# Side-chain swaps in an antibody against a phage baseplate plug protein

The target is a phage baseplate plug family protein from Serratia fonticola: MNIREIPLTPVNQQFTISLGEKVVNMRILWRDAAGWVLDLTDETGGMLAAGLPLVPGANLLGQFRHLGINGMLVIASDVVAEEYPTQNNLGISSHLYFVEV

The starting antibody Fv, with its heavy (H:) and light (L:) chains each numbered sequentially: VH: EVKLVESGGGLVKLGGSLKLSCAASGFNLRSSVMSWVRQTPEKRLELVAAIILIVDYTYYPDTVKGLFTISRDNAKNTLYLQMSRLKSEDTALYYCTRGTPYSGTRPKKAYWGQGTSVTVSS VL: DIVLTQSTSSLSASLGDRVTITCRASQDVSNYLSWYQQRPDGTVKLLIYYASRLASGVPSRFSGSGSGTDYSLTITNLEQEDIATYFCQQDKWNDPTTFGGGTKLEIK

Backbone model:
Amino acid sequence: MNIREIPLTPVNQQFTISLGEKVVNMRILWRDAAGWVLDLTDETGGMLAAGLPLVPGANLLGQFRHLGINGMLVIASDVVAEEYPTQNNLGISSHLYFVEV
Amino acid sequence: EVKLVESGGGLVKLGGSLKLSCAASGFNLRSSVMSWVRQTPEKRLELVAAIILIVDYTYYPDTVKGLFTISRDNAKNTLYLQMSRLKSEDTALYYCTRGTPYSGTRPKKAYWGQGTSVTVSS
Amino acid sequence: DIVLTQSTSSLSASLGDRVTITCRASQDVSNYLSWYQQRPDGTVKLLIYYASRLASGVPSRFSGSGSGTDYSLTITNLEQEDIATYFCQQDKWNDPTTFGGGTKLEIK
Repeated sequence: MNIREIPLTPVNQQFTISLGEKVVNMRILWRDAAGWVLDLTDETGGMLAAGLPLVPGANLLGQFRHLGINGMLVIASDVVAEEYPTQNNLGISSHLYFVEV
Repeated sequence: EVKLVESGGGLVKLGGSLKLSCAASGFNLRSSVMSWVRQTPEKRLELVAAIILIVDYTYYPDTVKGLFTISRDNAKNTLYLQMSRLKSEDTALYYCTRGTPYSGTRPKKAYWGQGTSVTVSS
Repeated sequence: DIVLTQSTSSLSASLGDRVTITCRASQDVSNYLSWYQQRPDGTVKLLIYYASRLASGVPSRFSGSGSGTDYSLTITNLEQEDIATYFCQQDKWNDPTTFGGGTKLEIK
């Protein structure tokens, strides 16, 4: 099993990254009441997954196994009192991990 | 302050069973990569079990797969190692270790307990 | 599995000396190599991670270097408290992680 943190900062951001064998464009936006939201597009700009809230407790890609991404995206906090990503803690005490089996 | 205290070691006969505990304080197990590392009488260090709590994934080397089981009790903030069908080769000092998931420069085994000794006699 | 070899199992030096302990991997570990100090009482402390990064609270007289398959730990101005066994450890992947055989340092 391989674990890699996807380095984030507490700002709106977009970048290209490899998730296993797939190259994707990852966009992470603050949506106020919805919190941090993730969109994934392929190399051609085709939508893979949209509107994924960054929440703890589950694989964010759990309903997207058909995309051929061989791994899990999970969010976890270093701080017990702040389990959810906030506008101030994303990439600081709240971490996005890609977990490949 | 991160602290790990192992307990439950002792003398056990060949083929016996033993359950080790690691009481953790100063951090939440749920965000950790926890492991058991043993030091043999020859002073070699060997990983014998790991658990990646963010995805509830467990790893065992082939030497102990099917014989050792890592588990935890989140309410007690305690990690366990259940050992079965013990052999003389399982005689060692058993350490509990704590790390965070790897992110380039973050260490995976930053904190170690003091160890608990297991002796398997014939 | 990646085998780590510490060719020197025991090393003797004087207070104030500089020593270098080596670790060779059977394949490239891409700087995912750590150094640990085990004191005579059995306590284990992380010294160096990612080949050259100093762990929190570790004196600057410890340093790590190397790349690929060849790595080293350097200790300058040896002090009495440095009597210990030093282990390298690779974790290029989360599993299987492996350790070197150790180098025991004694002060004359």

Nothing here is measured in a laboratory: structures and binding outcomes alike are computed predictions.

## Trial 1: threonine in place of H:Ile54, glutamine in place of H:Arg106

Q: How do neutral polar side chains fare in CDR-H2 and CDR-H3?

A: They are predicted to be damaging, so the starting design remains the template, the best design so far. H:Ile54 rests against target Val74, Ala76 and Tyr97, while H:Arg106 forms a salt bridge with target Glu5 and a hydrogen bond to His95. The variant cannot be placed reliably. Lost hydrophobic surface, lost charge or both could be responsible.

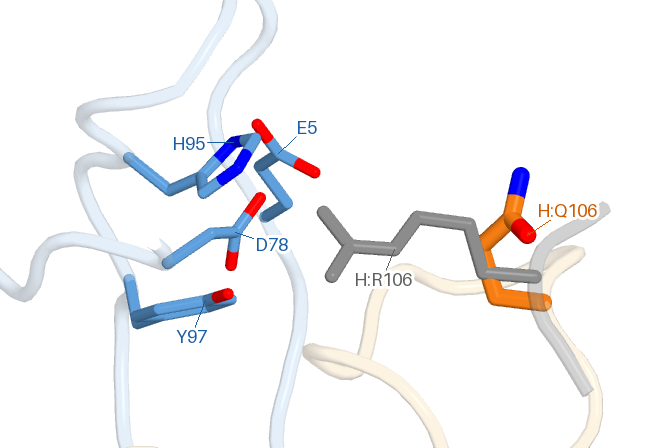
Glutamine in place of H:Arg106, overlaid on the earlier pose, with the old side chain gray, the new one orange and target Glu5, Asp78, His95 and Tyr97 blue. Each close-up shows one of several predicted models, with close polar atoms joined by dashes; the text follows the consensus of the predictions, so the two can differ.

## Trial 2: serine in place of H:Gly99, threonine in place of H:Pro101, lysine in place of L:Trp93

Q: What happens when CDR-H3 and CDR-L3 become more polar?

A: The combination is predicted to be strongly advantageous, and all three swaps enter the template. Neither residue at H:99 holds a steady contact, and H:Thr101 meets target Ile3 and Tyr97 as proline does. L:Trp93 lies against target Asn2, whereas lysine only grazes Met1. Nearby, H:Ser103 gains packing with target Pro7 and H:Arg106 with His95, though some other contacts go. This trial alone cannot divide the credit.

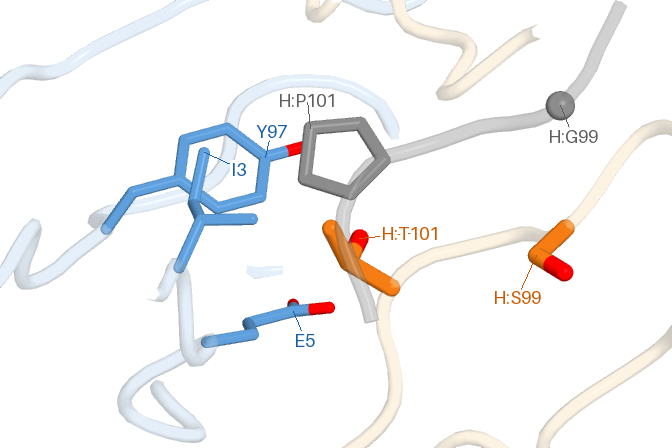
Threonine in place of H:Pro101 and serine in place of H:Gly99, with target Ile3, Glu5 and Tyr97.

## Trial 3: leucine in place of H:Thr105, aspartate in place of L:Tyr32, glutamate in place of L:Lys92

Q: What do a greasier CDR-H3 and a more acidic light chain bring?

A: The predicted effect is severely damaging. Leucine makes fuller contact with target Pro7, but L:Asp32 loses tyrosine's hydrogen bond and packing with target Arg4, and L:Glu92 loses a backbone hydrogen bond to Asn2. An acid might seem to suit arginine, yet aspartate may be too short to reach it.

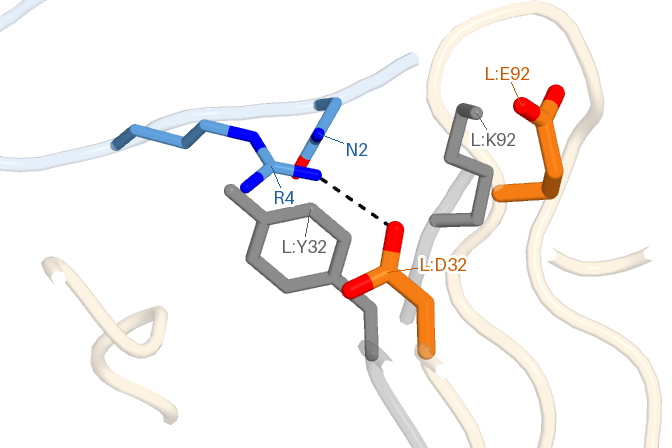
Aspartate in place of L:Tyr32 and glutamate in place of L:Lys92, with target Asn2 and Arg4.

## Trial 4: leucine in place of H:Tyr102, lysine in place of H:Arg106

Q: What if CDR-H3 changes shape but keeps its charge?

A: This pair is predicted to be damaging. Either residue at H:102 only brushes target Glu5. Lysine keeps the Glu5 salt bridge but lacks arginine's links to target Asp78 and His95. Arginine's broad guanidinium group can probably serve several partners where a single amine cannot.

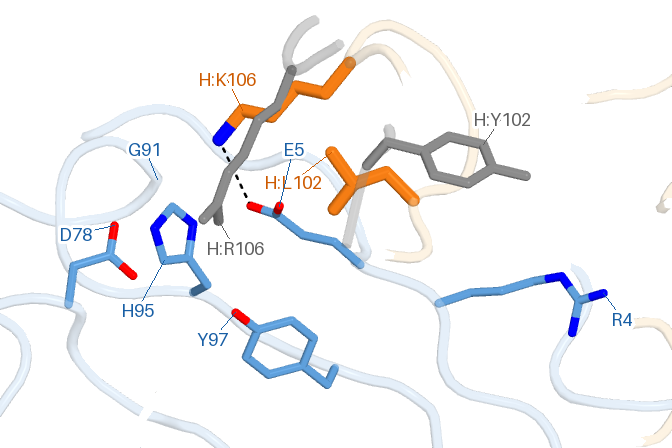
Lysine in place of H:Arg106 and leucine in place of H:Tyr102, with target Glu5, Asp78 and His95.

## Trial 5: isoleucine in place of L:Val29

Q: Does an extra carbon in CDR-L1 matter?

A: It is predicted to be tolerated, with essentially no change, and the template keeps valine. Neither side chain steadily touches the target, which likely explains the indifference.

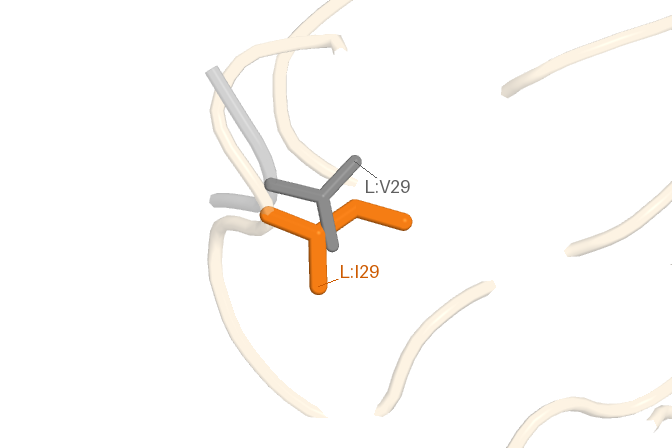
Isoleucine in place of L:Val29, with no target residue near enough to draw.

## Trial 6: threonine in place of H:Ile54, glutamate in place of H:Gly104, tryptophan in place of L:Tyr32

Q: How do a hydroxyl, an acid and a larger ring fare together?

A: They are predicted to be highly damaging, and no dependable pose emerges. In the template, H:Ile54 contacts target Ile3 and Tyr97, L:Tyr32 holds target Arg4, and H:Gly104 has no steady partner. Threonine at H:54 again appears in a setback, but is never tested alone.

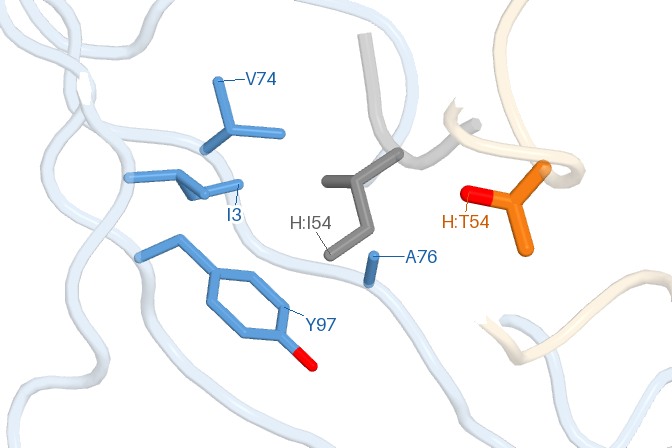
Threonine in place of H:Ile54, overlaid on the earlier pose, with target Ile3, Val74, Ala76 and Tyr97.

## Trial 7: valine in place of H:Tyr57, leucine in place of H:Thr105, aspartate in place of H:Arg106

Q: What follows from a charge reversal alongside two aliphatic swaps?

A: A heavily damaging result is predicted, with the binder's placement left uncertain. The swaps remove the ring lying on target Met1, alter a glancing contact with Pro7, and put an acid where arginine pairs with target Glu5 and Asp78. Repulsion is a plausible contributor.

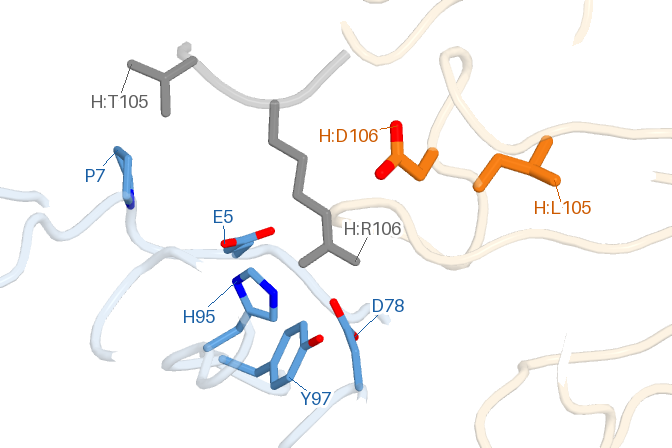
Aspartate in place of H:Arg106 and leucine in place of H:Thr105, overlaid on the earlier pose, with target Glu5, Pro7 and Asp78.

## Trial 8: threonine in place of H:Ser103, alanine in place of H:Gly104

Q: How does CDR-H3 respond to two added methyl groups?

A: Together they are predicted to be tolerated, leaving things about level, and neither is kept. Threonine sits against target Glu5 and Pro7 just as serine does, and alanine, like glycine, finds no lasting partner. There seems to be room for small additions.

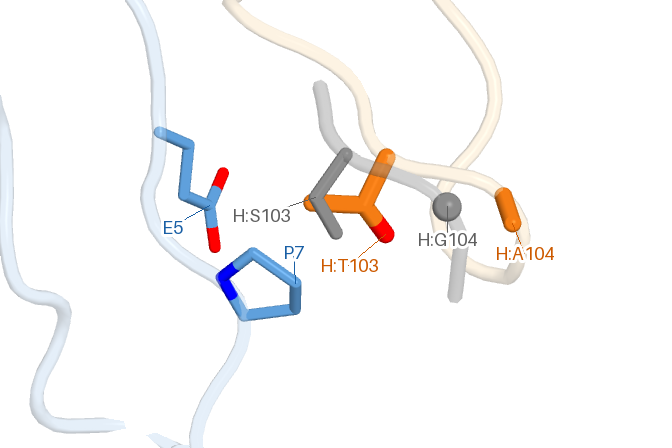
Threonine in place of H:Ser103 and alanine in place of H:Gly104, with target Glu5 and Pro7.

## Trial 9: tyrosine in place of H:Ile52, isoleucine in place of L:Tyr32, glutamate in place of L:Asp91

Q: What if CDR-H2 takes a ring, CDR-L1 sheds one and a CDR-L3 acid lengthens?

A: The set is predicted to be strongly damaging. H:Tyr52 adds target Met1 to the existing Ile3 contact. However, L:Ile32 loses tyrosine's hold on target Arg4, and L:Glu91 gives up the salt bridge and backbone hydrogen bond to that same arginine, merely skimming Asn2. Releasing Arg4 probably outweighs the added packing.

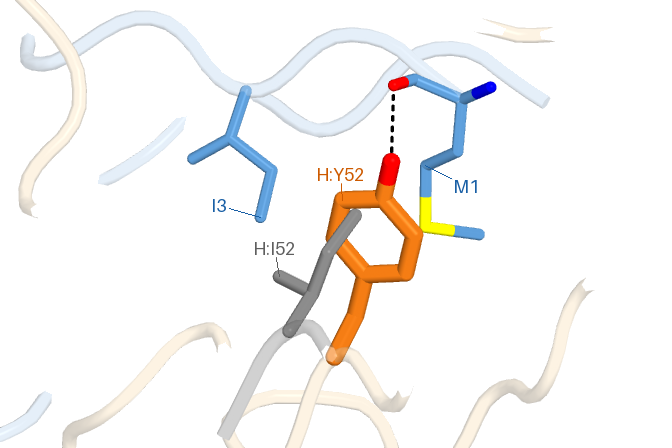
Tyrosine in place of H:Ile52, with target Met1 and Ile3.

## Trial 10: proline in place of H:Thr101

Q: What does returning this CDR-H3 position to its starting residue do?

A: The reversal is predicted to be damaging, which suggests that threonine contributes to the gain in trial 2. Both residues touch target Ile3 and Tyr97, so their own contacts do not explain the difference. With proline, H:Ser103 leaves target Pro7 and L:Tyr32 stops packing against Arg4, perhaps because the rigid ring constrains the loop.

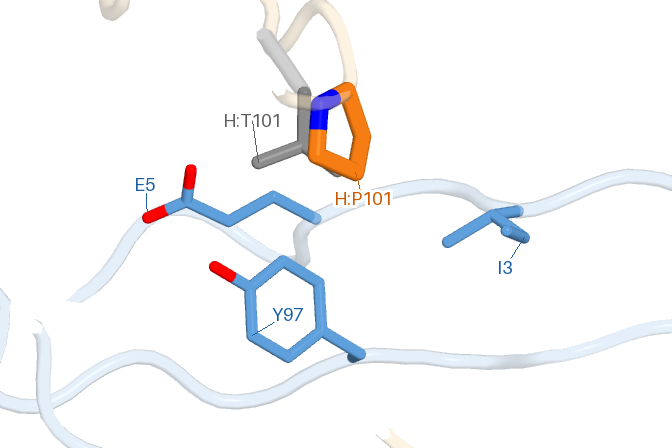
Proline in place of H:Thr101, with target Ile3, Glu5 and Tyr97.

## Trial 11: lysine in place of H:Arg106

Q: How does this swap behave with H:Tyr102 left intact?

A: Alone, it is predicted to be severely damaging. Arginine engages target Glu5, Asp78 and His95, while lysine hardly reaches Glu5. The binder shifts, and H:Thr101 parts from target Tyr97. Positive charge alone appears insufficient here. Why lysine keeps its salt bridge and costs less in trial 4 is unclear.

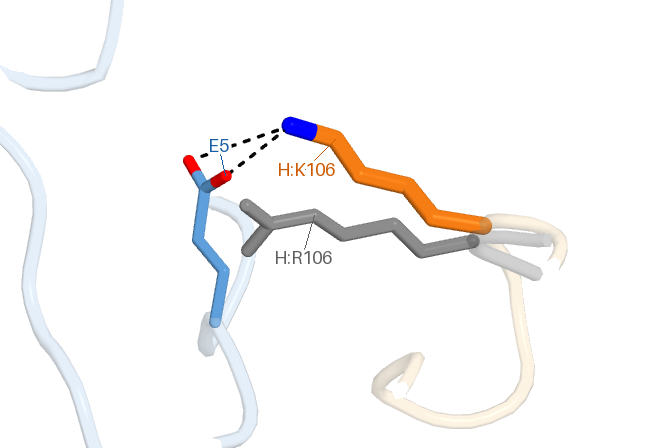
Lysine in place of H:Arg106, with target Glu5 and the old binder overlaid on the new pose.

## Trial 12: aspartate in place of H:Thr105

Q: What does an acid do at the neighboring CDR-H3 position?

A: It is predicted to be very damaging. Threonine only grazes target Pro7 and aspartate has no steady contact, a small local difference for so large an effect. Elsewhere contacts rearrange, with H:Thr101 losing target Tyr97 and H:Ser103 losing Pro7. A negative charge may unsettle a loop that faces target acids.

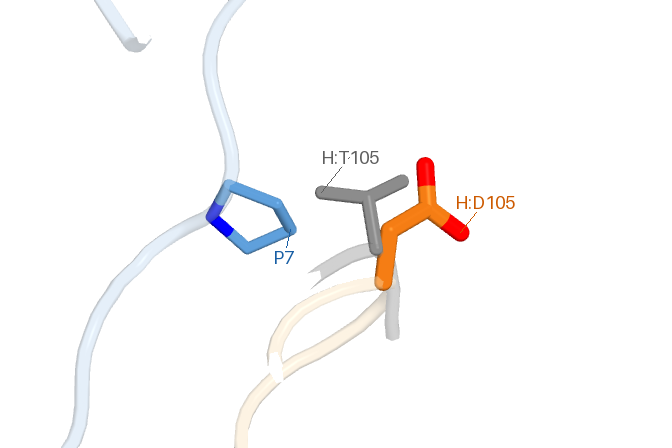
Aspartate in place of H:Thr105, with target Pro7.

## Trial 13: methionine in place of H:Ile54, valine in place of H:Thr105

Q: How do these hydrophobic alternatives fare in the heavy-chain loops?

A: The prediction is a sharply damaging one. Methionine keeps target Tyr97 and exchanges Ile3 for Val74 and Ala76, while valine settles against Pro7. Meanwhile H:Ser103 loses its packing with target Pro7, as does L:Tyr32 with Arg4. These trades do not clearly explain so large a loss.

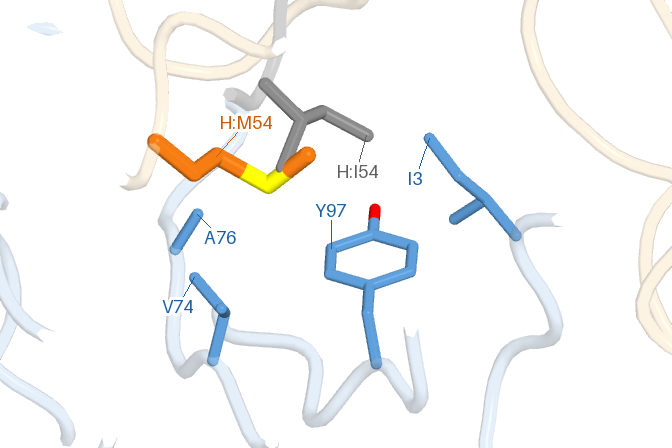
Methionine in place of H:Ile54, with target Ile3, Val74, Ala76 and Tyr97.

## Trial 14: threonine in place of L:Asp95

Q: What happens when a CDR-L3 acid becomes neutral?

A: This swap is predicted to be highly advantageous and joins the template. Aspartate touches target Met1 and hydrogen-bonds to its backbone, whereas threonine makes no steady contact. The binder repositions, bringing H:Val33 onto target Met1, Asn2 and Ile3, although H:Arg106 loses its Asp78 salt bridge and His95 hydrogen bond. Aspartate may have been holding a less favorable pose, so a visible contact is not always worth keeping.

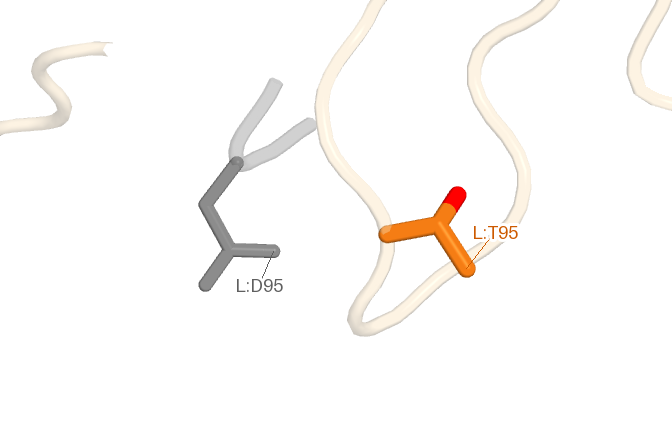
Threonine in place of L:Asp95, with the old binder overlaid on the new pose and no target residue near enough to draw.

## Trial 15: leucine in place of H:Arg30, lysine in place of L:Thr97

Q: What if a positive charge leaves CDR-H1 and another enters CDR-L3?

A: The pair is predicted to be advantageous, and the template takes both. Leucine drops arginine's hydrogen bond to the backbone of target Ser77. Lysine turns a faint touch on target Met1 into packing, and L:Asn94 gains a hydrogen bond to target Asn70. Lysine's long hydrocarbon stem may suit methionine, but neither swap is tested separately.

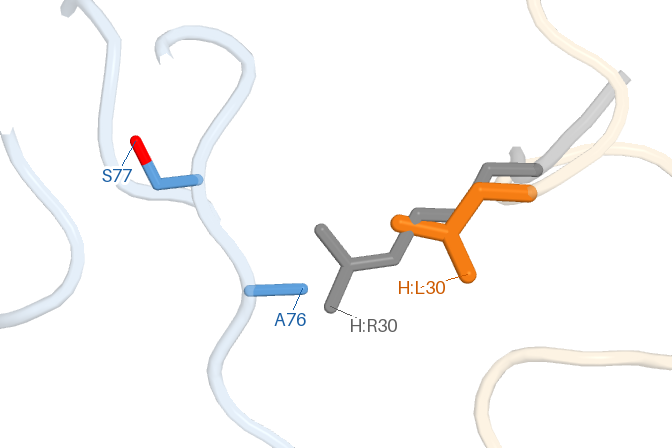
Leucine in place of H:Arg30, with target Ala76 and Ser77.

## Trial 16: tyrosine in place of H:Ser32, phenylalanine in place of H:Val55, isoleucine in place of H:Tyr57

Q: What comes of redistributing aromatic rings across CDR-H1 and CDR-H2?

A: It is predicted to be severely damaging, and yields no trustworthy pose. In the template, H:Ser32 skims target Ile3, H:Val55 nestles against Met72, Val74 and Val99, and H:Tyr57 covers Met1 and Val101. New rings could crowd this snug surface, while isoleucine may lack tyrosine's reach.

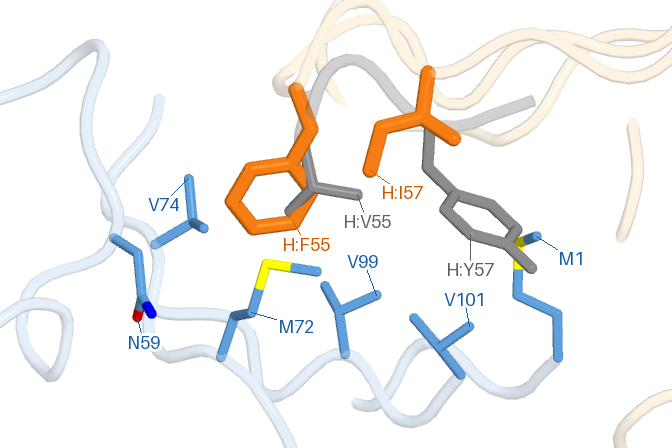
Phenylalanine in place of H:Val55 and isoleucine in place of H:Tyr57, with target Met1, Met72, Val74, Val99 and Val101.

## Trial 17: histidine in place of H:Val33, isoleucine in place of H:Tyr59, tryptophan in place of L:Asp91

Q: How do rings in CDR-H1 and CDR-L3 fare with a smaller CDR-H2 residue?

A: A strongly damaging outcome is predicted, and the complex cannot be modelled with confidence. All three template residues touch target Met1. H:Val33 also meets Asn2 and Ile3, and L:Asp91 hydrogen-bonds to the Met1 backbone. Together, the swaps probably distort the pocket that receives the target's N-terminus.

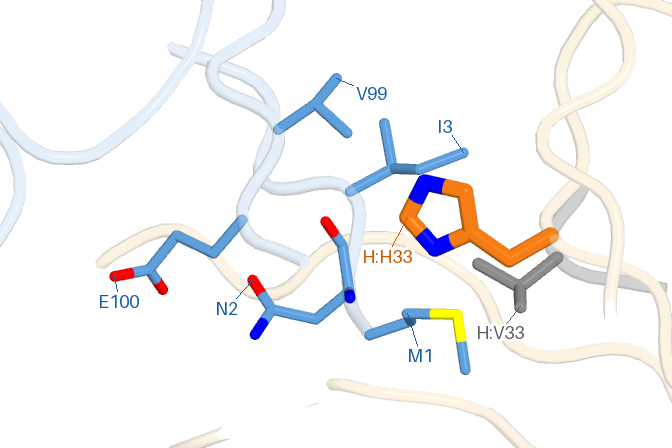
Histidine in place of H:Val33, overlaid on the earlier pose, with target Met1, Asn2 and Ile3.

## The resulting design and what the target wants

The best design overall is the template from trial 15: VH: EVKLVESGGGLVKLGGSLKLSCAASGFNLLSSVMSWVRQTPEKRLELVAAIILIVDYTYYPDTVKGLFTISRDNAKNTLYLQMSRLKSEDTALYYCTRSTTYSGTRPKKAYWGQGTSVTVSS VL: DIVLTQSTSSLSASLGDRVTITCRASQDVSNYLSWYQQRPDGTVKLLIYYASRLASGVPSRFSGSGSGTDYSLTITNLEQEDIATYFCQQDKKNTPKTFGGGTKLEIK

It carries H:Leu30, H:Ser99, H:Thr101, L:Lys93, L:Thr95 and L:Lys97. Together these are predicted to be strongly advantageous over the start, and the interface is modelled with confidence.

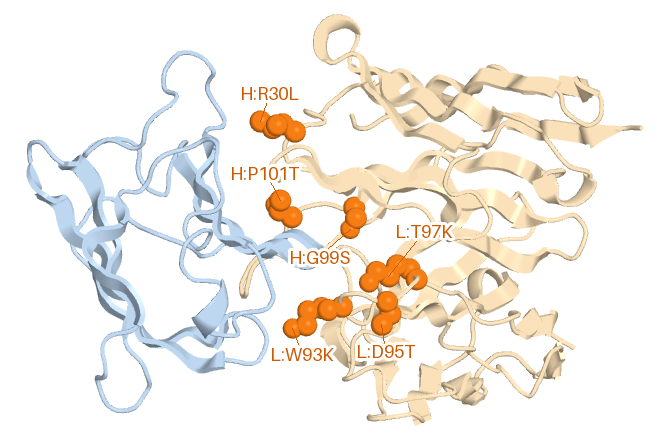
The whole final complex, with the target pale blue, the binder pale orange and side chains that differ from the start as orange spheres.

The predictions favor a binder that encloses the target's N-terminus. Target Met1 sits among H:Val33, H:Ala50, H:Ile52, H:Tyr57, H:Tyr59 and L:Lys97, with L:Asp91 bonding to its backbone. Beside it, the branched aliphatic residues H:Ile52, H:Ile54 and H:Val55 cover the target's hydrophobic strand surface of Ile3, Met72, Val74, Tyr97 and Val99.

In CDR-H3, they favor threonine over proline at H:101 and arginine over lysine at H:106, opposite target Glu5, while H:Tyr102 pairs its backbone with target Ile3 and Glu5. Polar light-chain residues hold the target's C-terminal end: L:Tyr32 and L:Lys93 engage Glu100, and L:Asn94 bonds to Val101 and nearby Asn70.

The predictions argue against aspartate at H:105 or L:95, where threonine does far better. Less certainly, because those swaps come in groups, they also discourage replacing H:Ile54 or L:Tyr32, or putting bulky rings at H:33, H:55 or L:91.